A binder for this site on RelE, a bacterial addiction module toxin, had to cover exposed nonpolar side chains on a set of strands while accommodating the arginines and lysine around them. Covering nonpolar surface is generally favorable, but taking water away from a charge is costly unless a polar partner replaces it.

The target sequence was: MNVISRKRLIAFWRLHPDARTPLAAWFGELRKAKWPDTAEVKRRYPSAGFVGRDRIVFNIKGNKYRLVVRYRPPVVFIRFVGTHAEYDRIDAATV

The starting minibinder, 65 residues long, was: GEKKYEKLLRKAIEENNEYYLKEALKEVSAKEMFDWFIKNKDKYDDGIEIIVEKALPYYRAEQAQ

Backbone model:
């Protein structure tokens, strides 16, 4: 999968250093992924939420951080990365 | 130097304008255009993400042929 953009992850973990290892692991797995459908996403990330038509919400470092993507194979767009509190202030379906 | 289609794709990003995608498609395939965006994704801020989303329909249409 082509994950766009790693820059958002880097910017975030510079402000939240404890997010670096789990986000880098997530990025590495998604970049290598050739998942045929969202069932494989749920199997690999059982706590992932599916929001709206094409958005997936991942939990990073337990429930501390939320990562919202648009899942548009062969591309995954990173739309949001933040704390749980910041996530409560956005609409994951439209970010 | 830089090819004509590459200049068009830079403008597409900078101006967020699909017109330049359509112009680039006169020179290169949708796959070549998409590959250029993926190769250069880290050189630009959020602008490349927006324009890549606009390019996806062209890429998918070509793949379906």
């Amino acid at each position: 999968m082509n994950v766009i953009s790693r820059k958002r992850l880097i910017a975030f973990w510079r402000l939240h250093p404890d997010a670096r290892t789990p986000l880098a692991a997530w990025f590495g797995e998604l970049r290598k992924a050739k998942w045929p459908d969202t069932a494989e996403v749920k199997r690999r990330y059982p706590s992932a939420g599916f929001v709206g038509r094409d958005r997936i919400v991942f939990n990073i470092k337990g429930n501390k951080y939320r990562l919202v993507v648009r899942y548009r194979p062969p591309v995954v767009f990173i739309r949001f990365v933040g704390t749980h509190a910041e996530y409560d202030r956005i609409d994951a379906a439209t970010v | 130097g830089e090819k004509k289609y590459e200049k068009l794709l830079r403008k597409a990003i900078e101006e967020n304008n699909e017109y330049y995608l359509k112009e680039a498609l006169k020179e290169v395939s949708a796959k070549e255009m998409f590959d250029w965006f993926i190769k250069n994704k880290d050189k630009y801020d959020d602008g490349i993400e927006i324009i890549v989303e606009k390019a996806l329909p062209y890429y998918r249409a070509e793949q379906a042929q």

All structures and outcomes here were predicted by a model, and none was tested in an experiment.

The target's I4, P74, V75 and F77 supplied the nonpolar surface, and its K7, R8, R70, R72 and R79 supplied positive charge. The binder faced them with helix 3, helix 4 and the loop between. Each variant changed binder residues in the running best, initially the starting design, and was compared with it.

In E32->K/F34->L/V52->M, the original F34 on helix 3 rested against target P74 and V75, V52 on helix 4 touched target F77, and E32 had no regular partner. The modelled interaction stayed about the same. L34 kept only P74 and M52 still met F77, while binder K41 reached target I4 and binder E53 traded target R72 for R79. These shifts may have balanced out, and the changes were not kept.

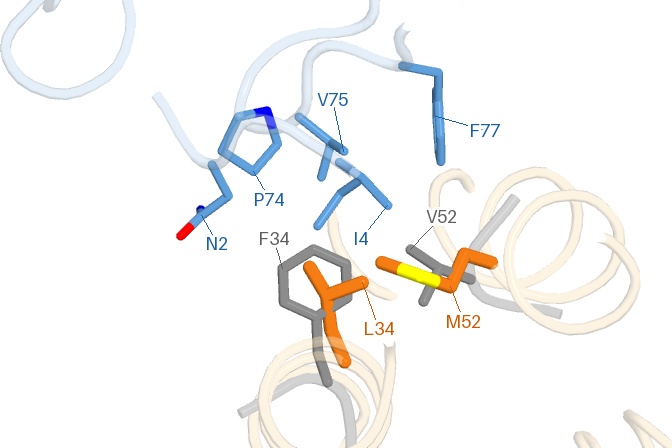
F34->L and V52->M are shown near target N2, I4, P74, V75 and F77, with old side chains gray, new ones orange and target residues blue. Throughout, dashed lines are the polar contacts of just the one model drawn; only those that persist from model to model count as bonds in the text.

I38->H/E53->P replaced an isoleucine lying against target N2 and a glutamate that formed salt bridges with target R70 and R72. The modelled interaction got weaker, and the binder could not be placed reliably. Proline removed the charge and probably distorted helix 4, although the histidine may also have contributed.

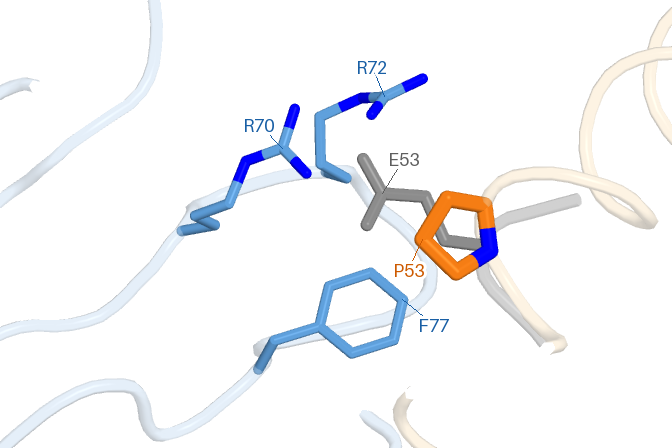
E53->P is shown with target R70, R72 and F77, the variant overlaid on the earlier design's pose.

D35->K/I38->A reversed a helix 3 charge that had no lasting target contact and shortened the side chain beside target N2. There was little difference in the modelled interaction, so the starting design remained the running best. A38 only grazed N2, but binder K41 hydrogen-bonded to that residue and binder V52 reached target V75, perhaps in compensation.

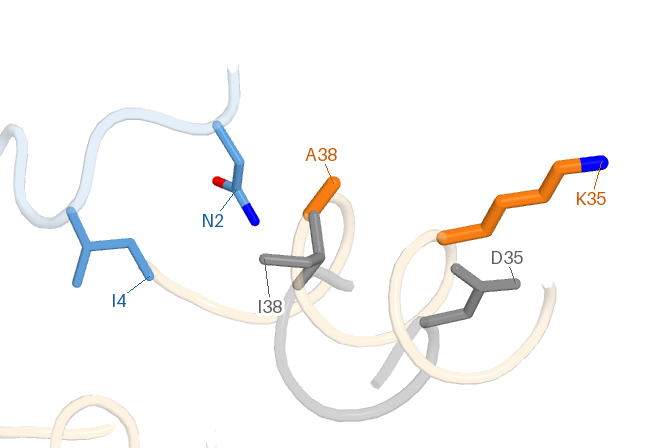
I38->A and D35->K appear with target N2 and I4.

K41->I/D42->Y altered neighbors on helix 3, where K41 had brushed target V3 and I4 and D42 had brushed target S5. The result was a weaker modelled interaction, with no dependable bound arrangement. A branched side chain and a ring may have been hard to fit so close to the target, but their effects were not separated.

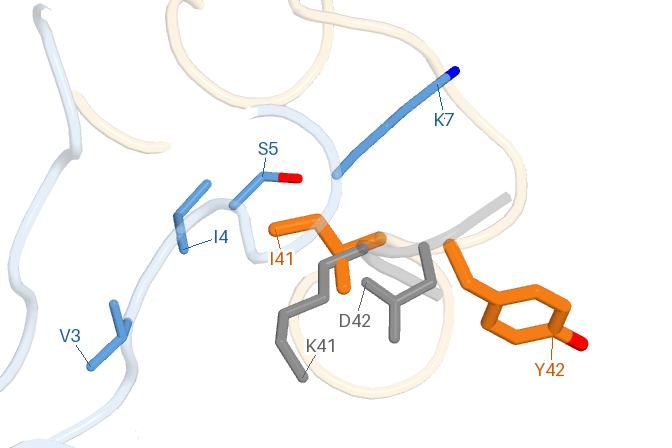
K41->I and D42->Y are drawn with target V3, I4, S5 and K7.

F34->N/Y44->F/D45->A changed the ring over target P74 and V75 along with two loop residues that held target K7, Y44 through a backbone hydrogen bond and D45 through a salt bridge. The modelled interaction weakened, and the binder's position became uncertain. Giving up nonpolar cover and a charge pair together was a plausible cause.

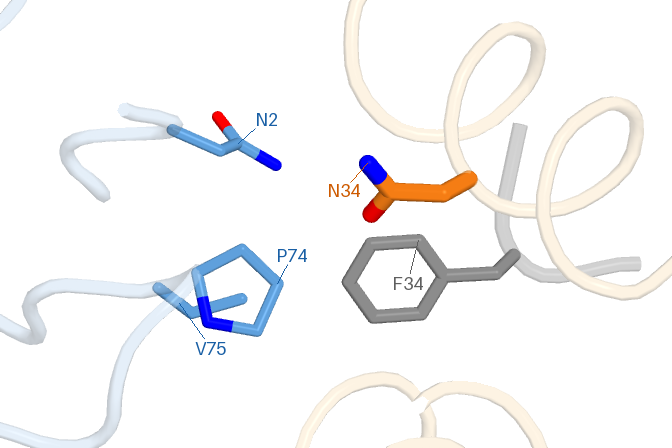
F34->N is shown with target N2, P74 and V75.

D35->K alone replaced the helix 3 aspartate that lacked a consistent target partner. This made the modelled interaction weaker and left no convincing placement. Extra positive charge might have been unwelcome near a basic site, but the same change had been tolerated alongside I38->A, and the contacts did not explain the difference.

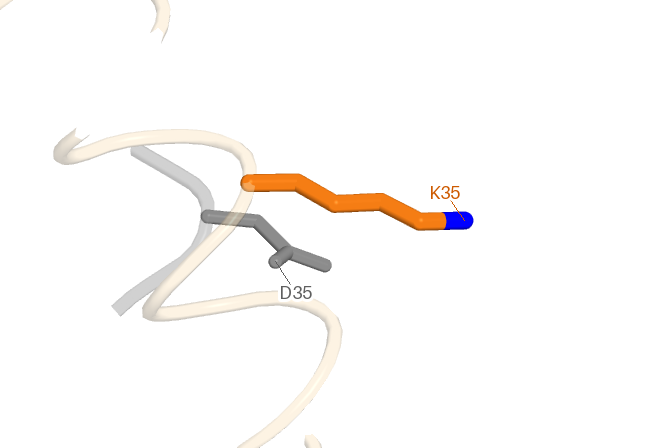
D35->K is shown, with no target residue near enough to draw.

D35->K/K41->S/R60->Y combined that reversal with changes to K41, which skimmed target V3 and I4, and to R60 on helix 4. That arginine hydrogen-bonded to the backbone of target R72 and P73, but sat near the positive charge of R72. The modelled interaction got stronger, and this variant became the running best. Y60 kept the bond to P73, S41 settled against I4, binder V52 gained target V75, and K35 found no steady partner. Relief of charge repulsion and a closer fit at position 41 were both plausible reasons, though neither was isolated.

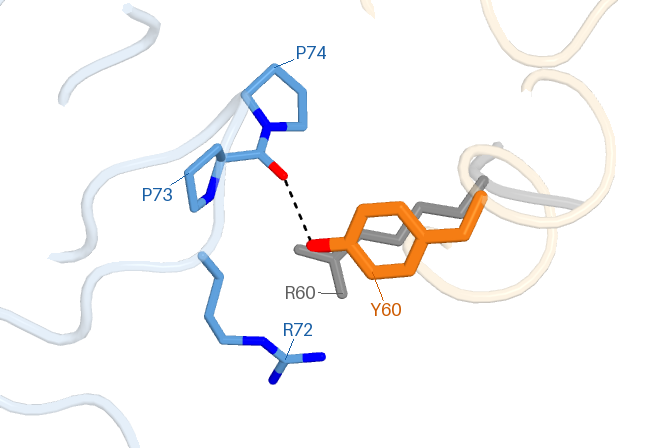
R60->Y appears beside target R72, P73 and P74.

E32->K/S41->A changed a glutamate with no persistent target contact and the serine resting on target I4. The modelled interaction was essentially unchanged, and neither change was carried forward. K32 stayed out of contact and A41 still met I4, suggesting that small size mattered more at position 41 than the hydroxyl did.

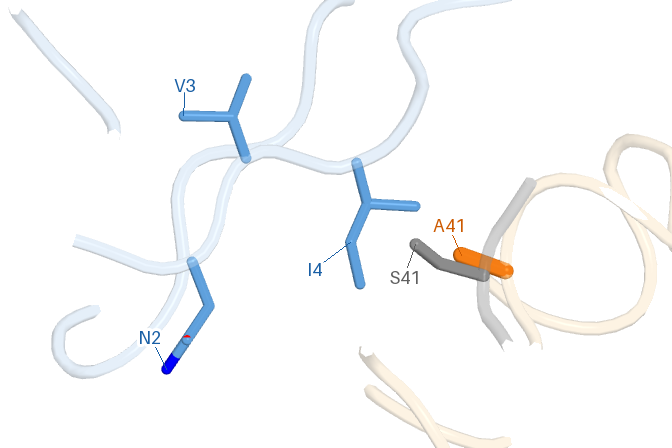
S41->A is drawn with target N2, V3 and I4.

F34->Y/D45->A/E53->D involved the ring on target P74 and V75, a loop aspartate now only glancing off target K7, and a glutamate paired with target R70. Together they weakened the modelled interaction. Y34 kept V75 but lost P74, A45 had no stable contact, and D53 paired with target R70 and R72. Since charge pairing survived at position 53, the cost may have come from the more polar ring or the missing loop acid.

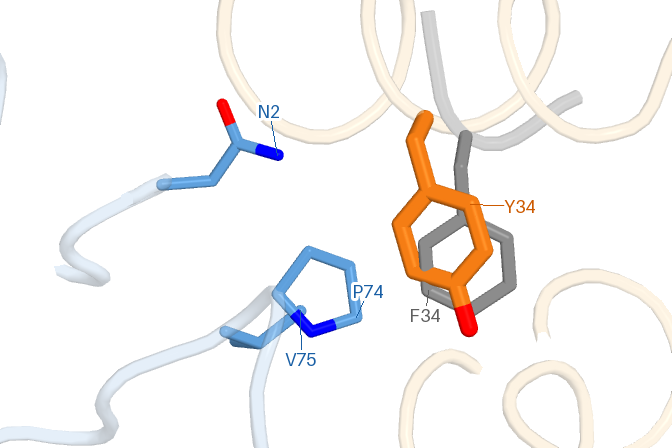
F34->Y is shown alongside target N2, P74 and V75.

K43->Q/D46->P replaced a lysine in marginal contact with target K7 and an aspartate that formed a salt bridge with target R8. The modelled interaction held roughly level, leaving the running best in place. Q43 had no regular partner and P46 only brushed R8, but binder D45 gained contacts with target S5 and a backbone hydrogen bond to K7. These may have offset the lost bridge. Position 46 also began helix 4, and proline is usually easier to accommodate at the start of a helix.

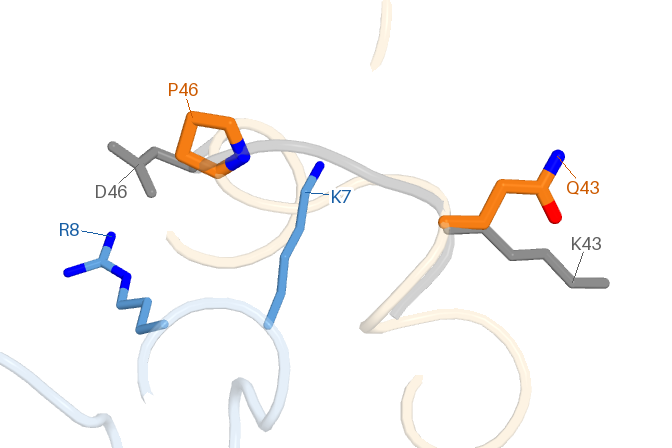
D46->P and K43->Q appear with target K7 and R8.

I38->A, this time by itself, trimmed the isoleucine against target N2. The modelled interaction strengthened, and the change entered the running best. A38 still touched N2, while binder D42 now lay against target K7 and hydrogen-bonded to its backbone. The smaller side chain probably let helix 3 seat more closely. It had brought no gain when paired with D35->K in the starting design, so its value appeared to depend on the surrounding sequence.

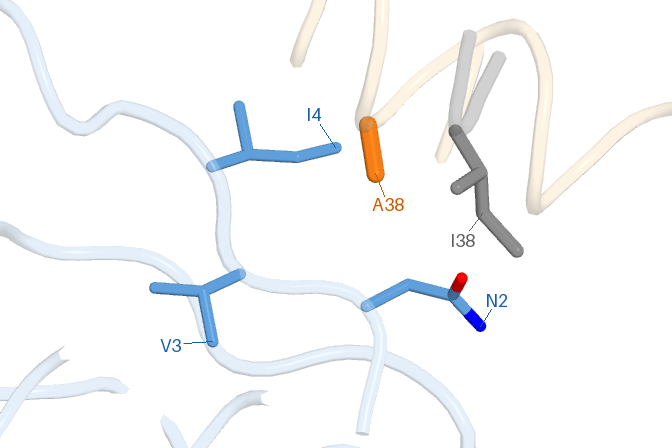
I38->A is drawn with target N2, V3 and I4.

F34->W/S41->F/L56->M changed the residues lying on target P74 and V75, on target I4, and on target R72, respectively. The modelled interaction became much weaker, and no trustworthy complex emerged. Crowding by the larger rings on helix 3 was a likely reason, although a role for the methionine could not be excluded.

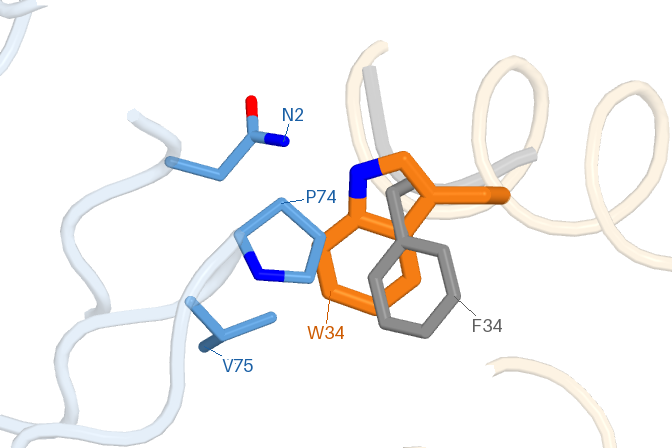
F34->W is shown with target N2, P74 and V75.

F34->L/E49->D shortened the side chain over target P74 and V75, as well as a helix 4 glutamate that touched target F77 and paired with target R79. A stronger modelled interaction made this the running best. Both new residues preserved those contacts, and binder L56 gained target V75. Shorter side chains of similar chemistry may have allowed a snugger fit. Neither change could take the credit alone, and leucine at position 34 had earlier been part of a neutral variant.

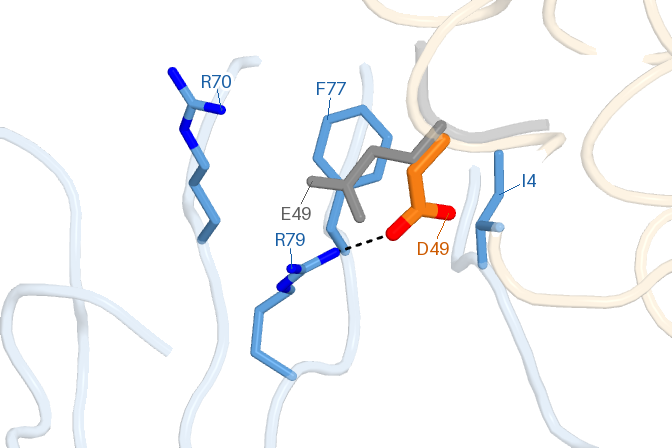
E49->D appears with target I4, R70, F77 and R79.

D46->P/E53->N/L56->P fell entirely within helix 4. D46 had paired with target R8, E53 had bridged target R70 and R72 while touching F77, and L56 had covered target R72, V75 and F77. The modelled interaction weakened sharply, with no reliable placement of the binder. Because proline had been tolerated at position 46, suspicion fell mainly on P56, which would have interrupted the helix and removed a well-placed leucine.

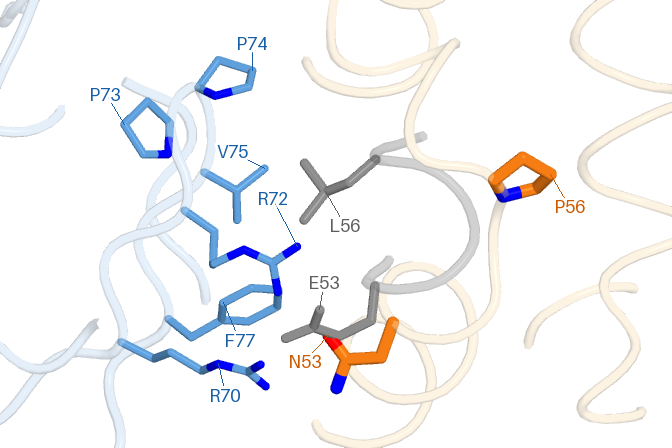
E53->N and L56->P are shown with target R70, R72, P73, P74, V75 and F77, the variant superimposed on the earlier design's pose.

E53->N alone removed the acid that paired with target R70 and R72 and leaned on target F77. The modelled interaction remained much as before, and the running best kept its glutamate. N53 hydrogen-bonded to R72 and still touched F77, so a neutral polar group seemed sufficient. This supported the inference that proline, more than lost charge at position 53, had harmed the variants carrying P53 or P56.

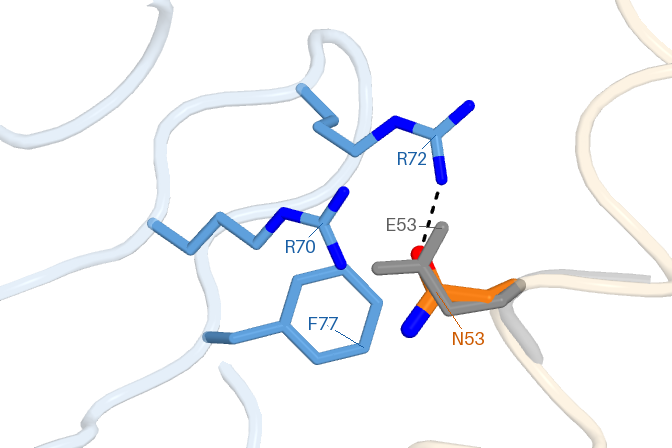
E53->N is drawn with target R70, R72 and F77.

D45->Q/Y59->L replaced the loop aspartate paired with target K7 and the helix 4 tyrosine resting on target P74. The modelled interaction came out far weaker. Q45 scarcely reached K7, and binder Y44 lost its backbone hydrogen bond to that lysine. L59 still touched P74, but binder L34 no longer did. The interface apparently loosened in both regions, though the share due to each change was unknown.

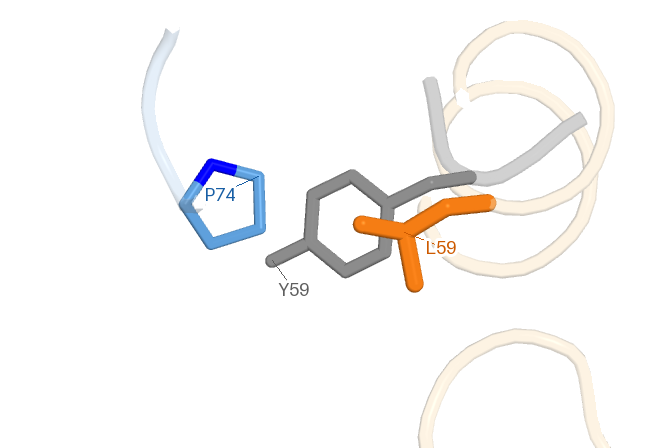
Y59->L is shown beside target P74.

L56->I moved the branch point of a side chain that covered target R72, V75 and F77. No appreciable change in the modelled interaction followed, and leucine was retained. I56 kept V75 and F77 but not R72, and binder E53 slipped off F77. Covering the nonpolar residues was probably the main job of this position.

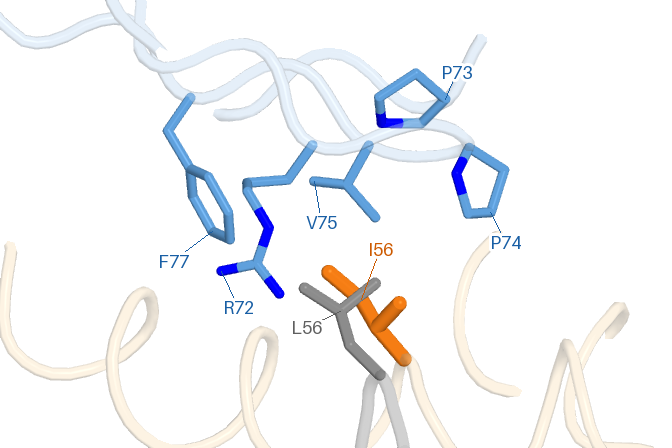
L56->I appears with target R72, P73, P74, V75 and F77.

The best design overall carried F34->L/D35->K/I38->A/K41->S/E49->D/R60->Y. Its modelled interaction was far stronger than that of the starting design, and its interface was predicted with confidence.

Its sequence was: GEKKYEKLLRKAIEENNEYYLKEALKEVSAKEMLKWFAKNSDKYDDGIDIIVEKALPYYYAEQAQ

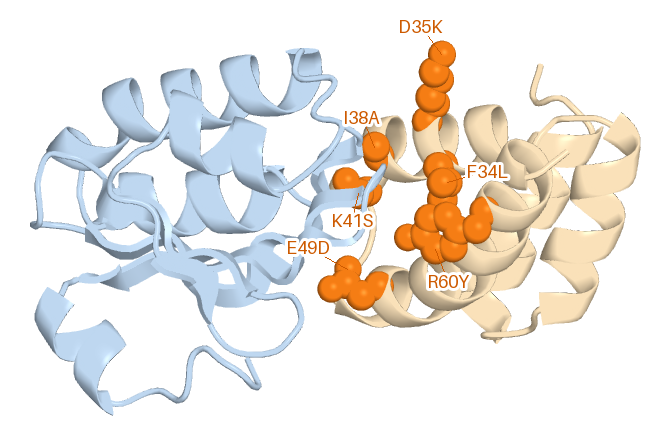
The whole final complex is shown with the target pale blue, the binder pale orange and the side chains that differ from the start as orange spheres.

For this target, the predictions favored moderately sized nonpolar side chains at binder positions 34, 52 and 56, which together with Y59 covered target I4, P74, V75 and F77. They favored small residues at positions 38 and 41, where helix 3 approached target N2, I4 and S5, and where neighboring binder D42 hydrogen-bonded to S5 and the backbone of target R6 and K7. Around this core, binder acids met target bases: D45 with K7, D46 with R8, D49 with R79, and E53 with R70 and R72. The charges at 46 and 53 could each be spared, whereas every variant lacking D45 fared worse, always in company with other changes. At position 60, the preferred design used an uncharged hydrogen-bonding residue in place of a positive one beside target R72.

The predictions argued against proline inside helix 4, tryptophan or polar residues at 34, bulky hydrophobic groups at 41 and 42, and replacing D45 and Y59 together, although each of these warnings came from variants with several changes.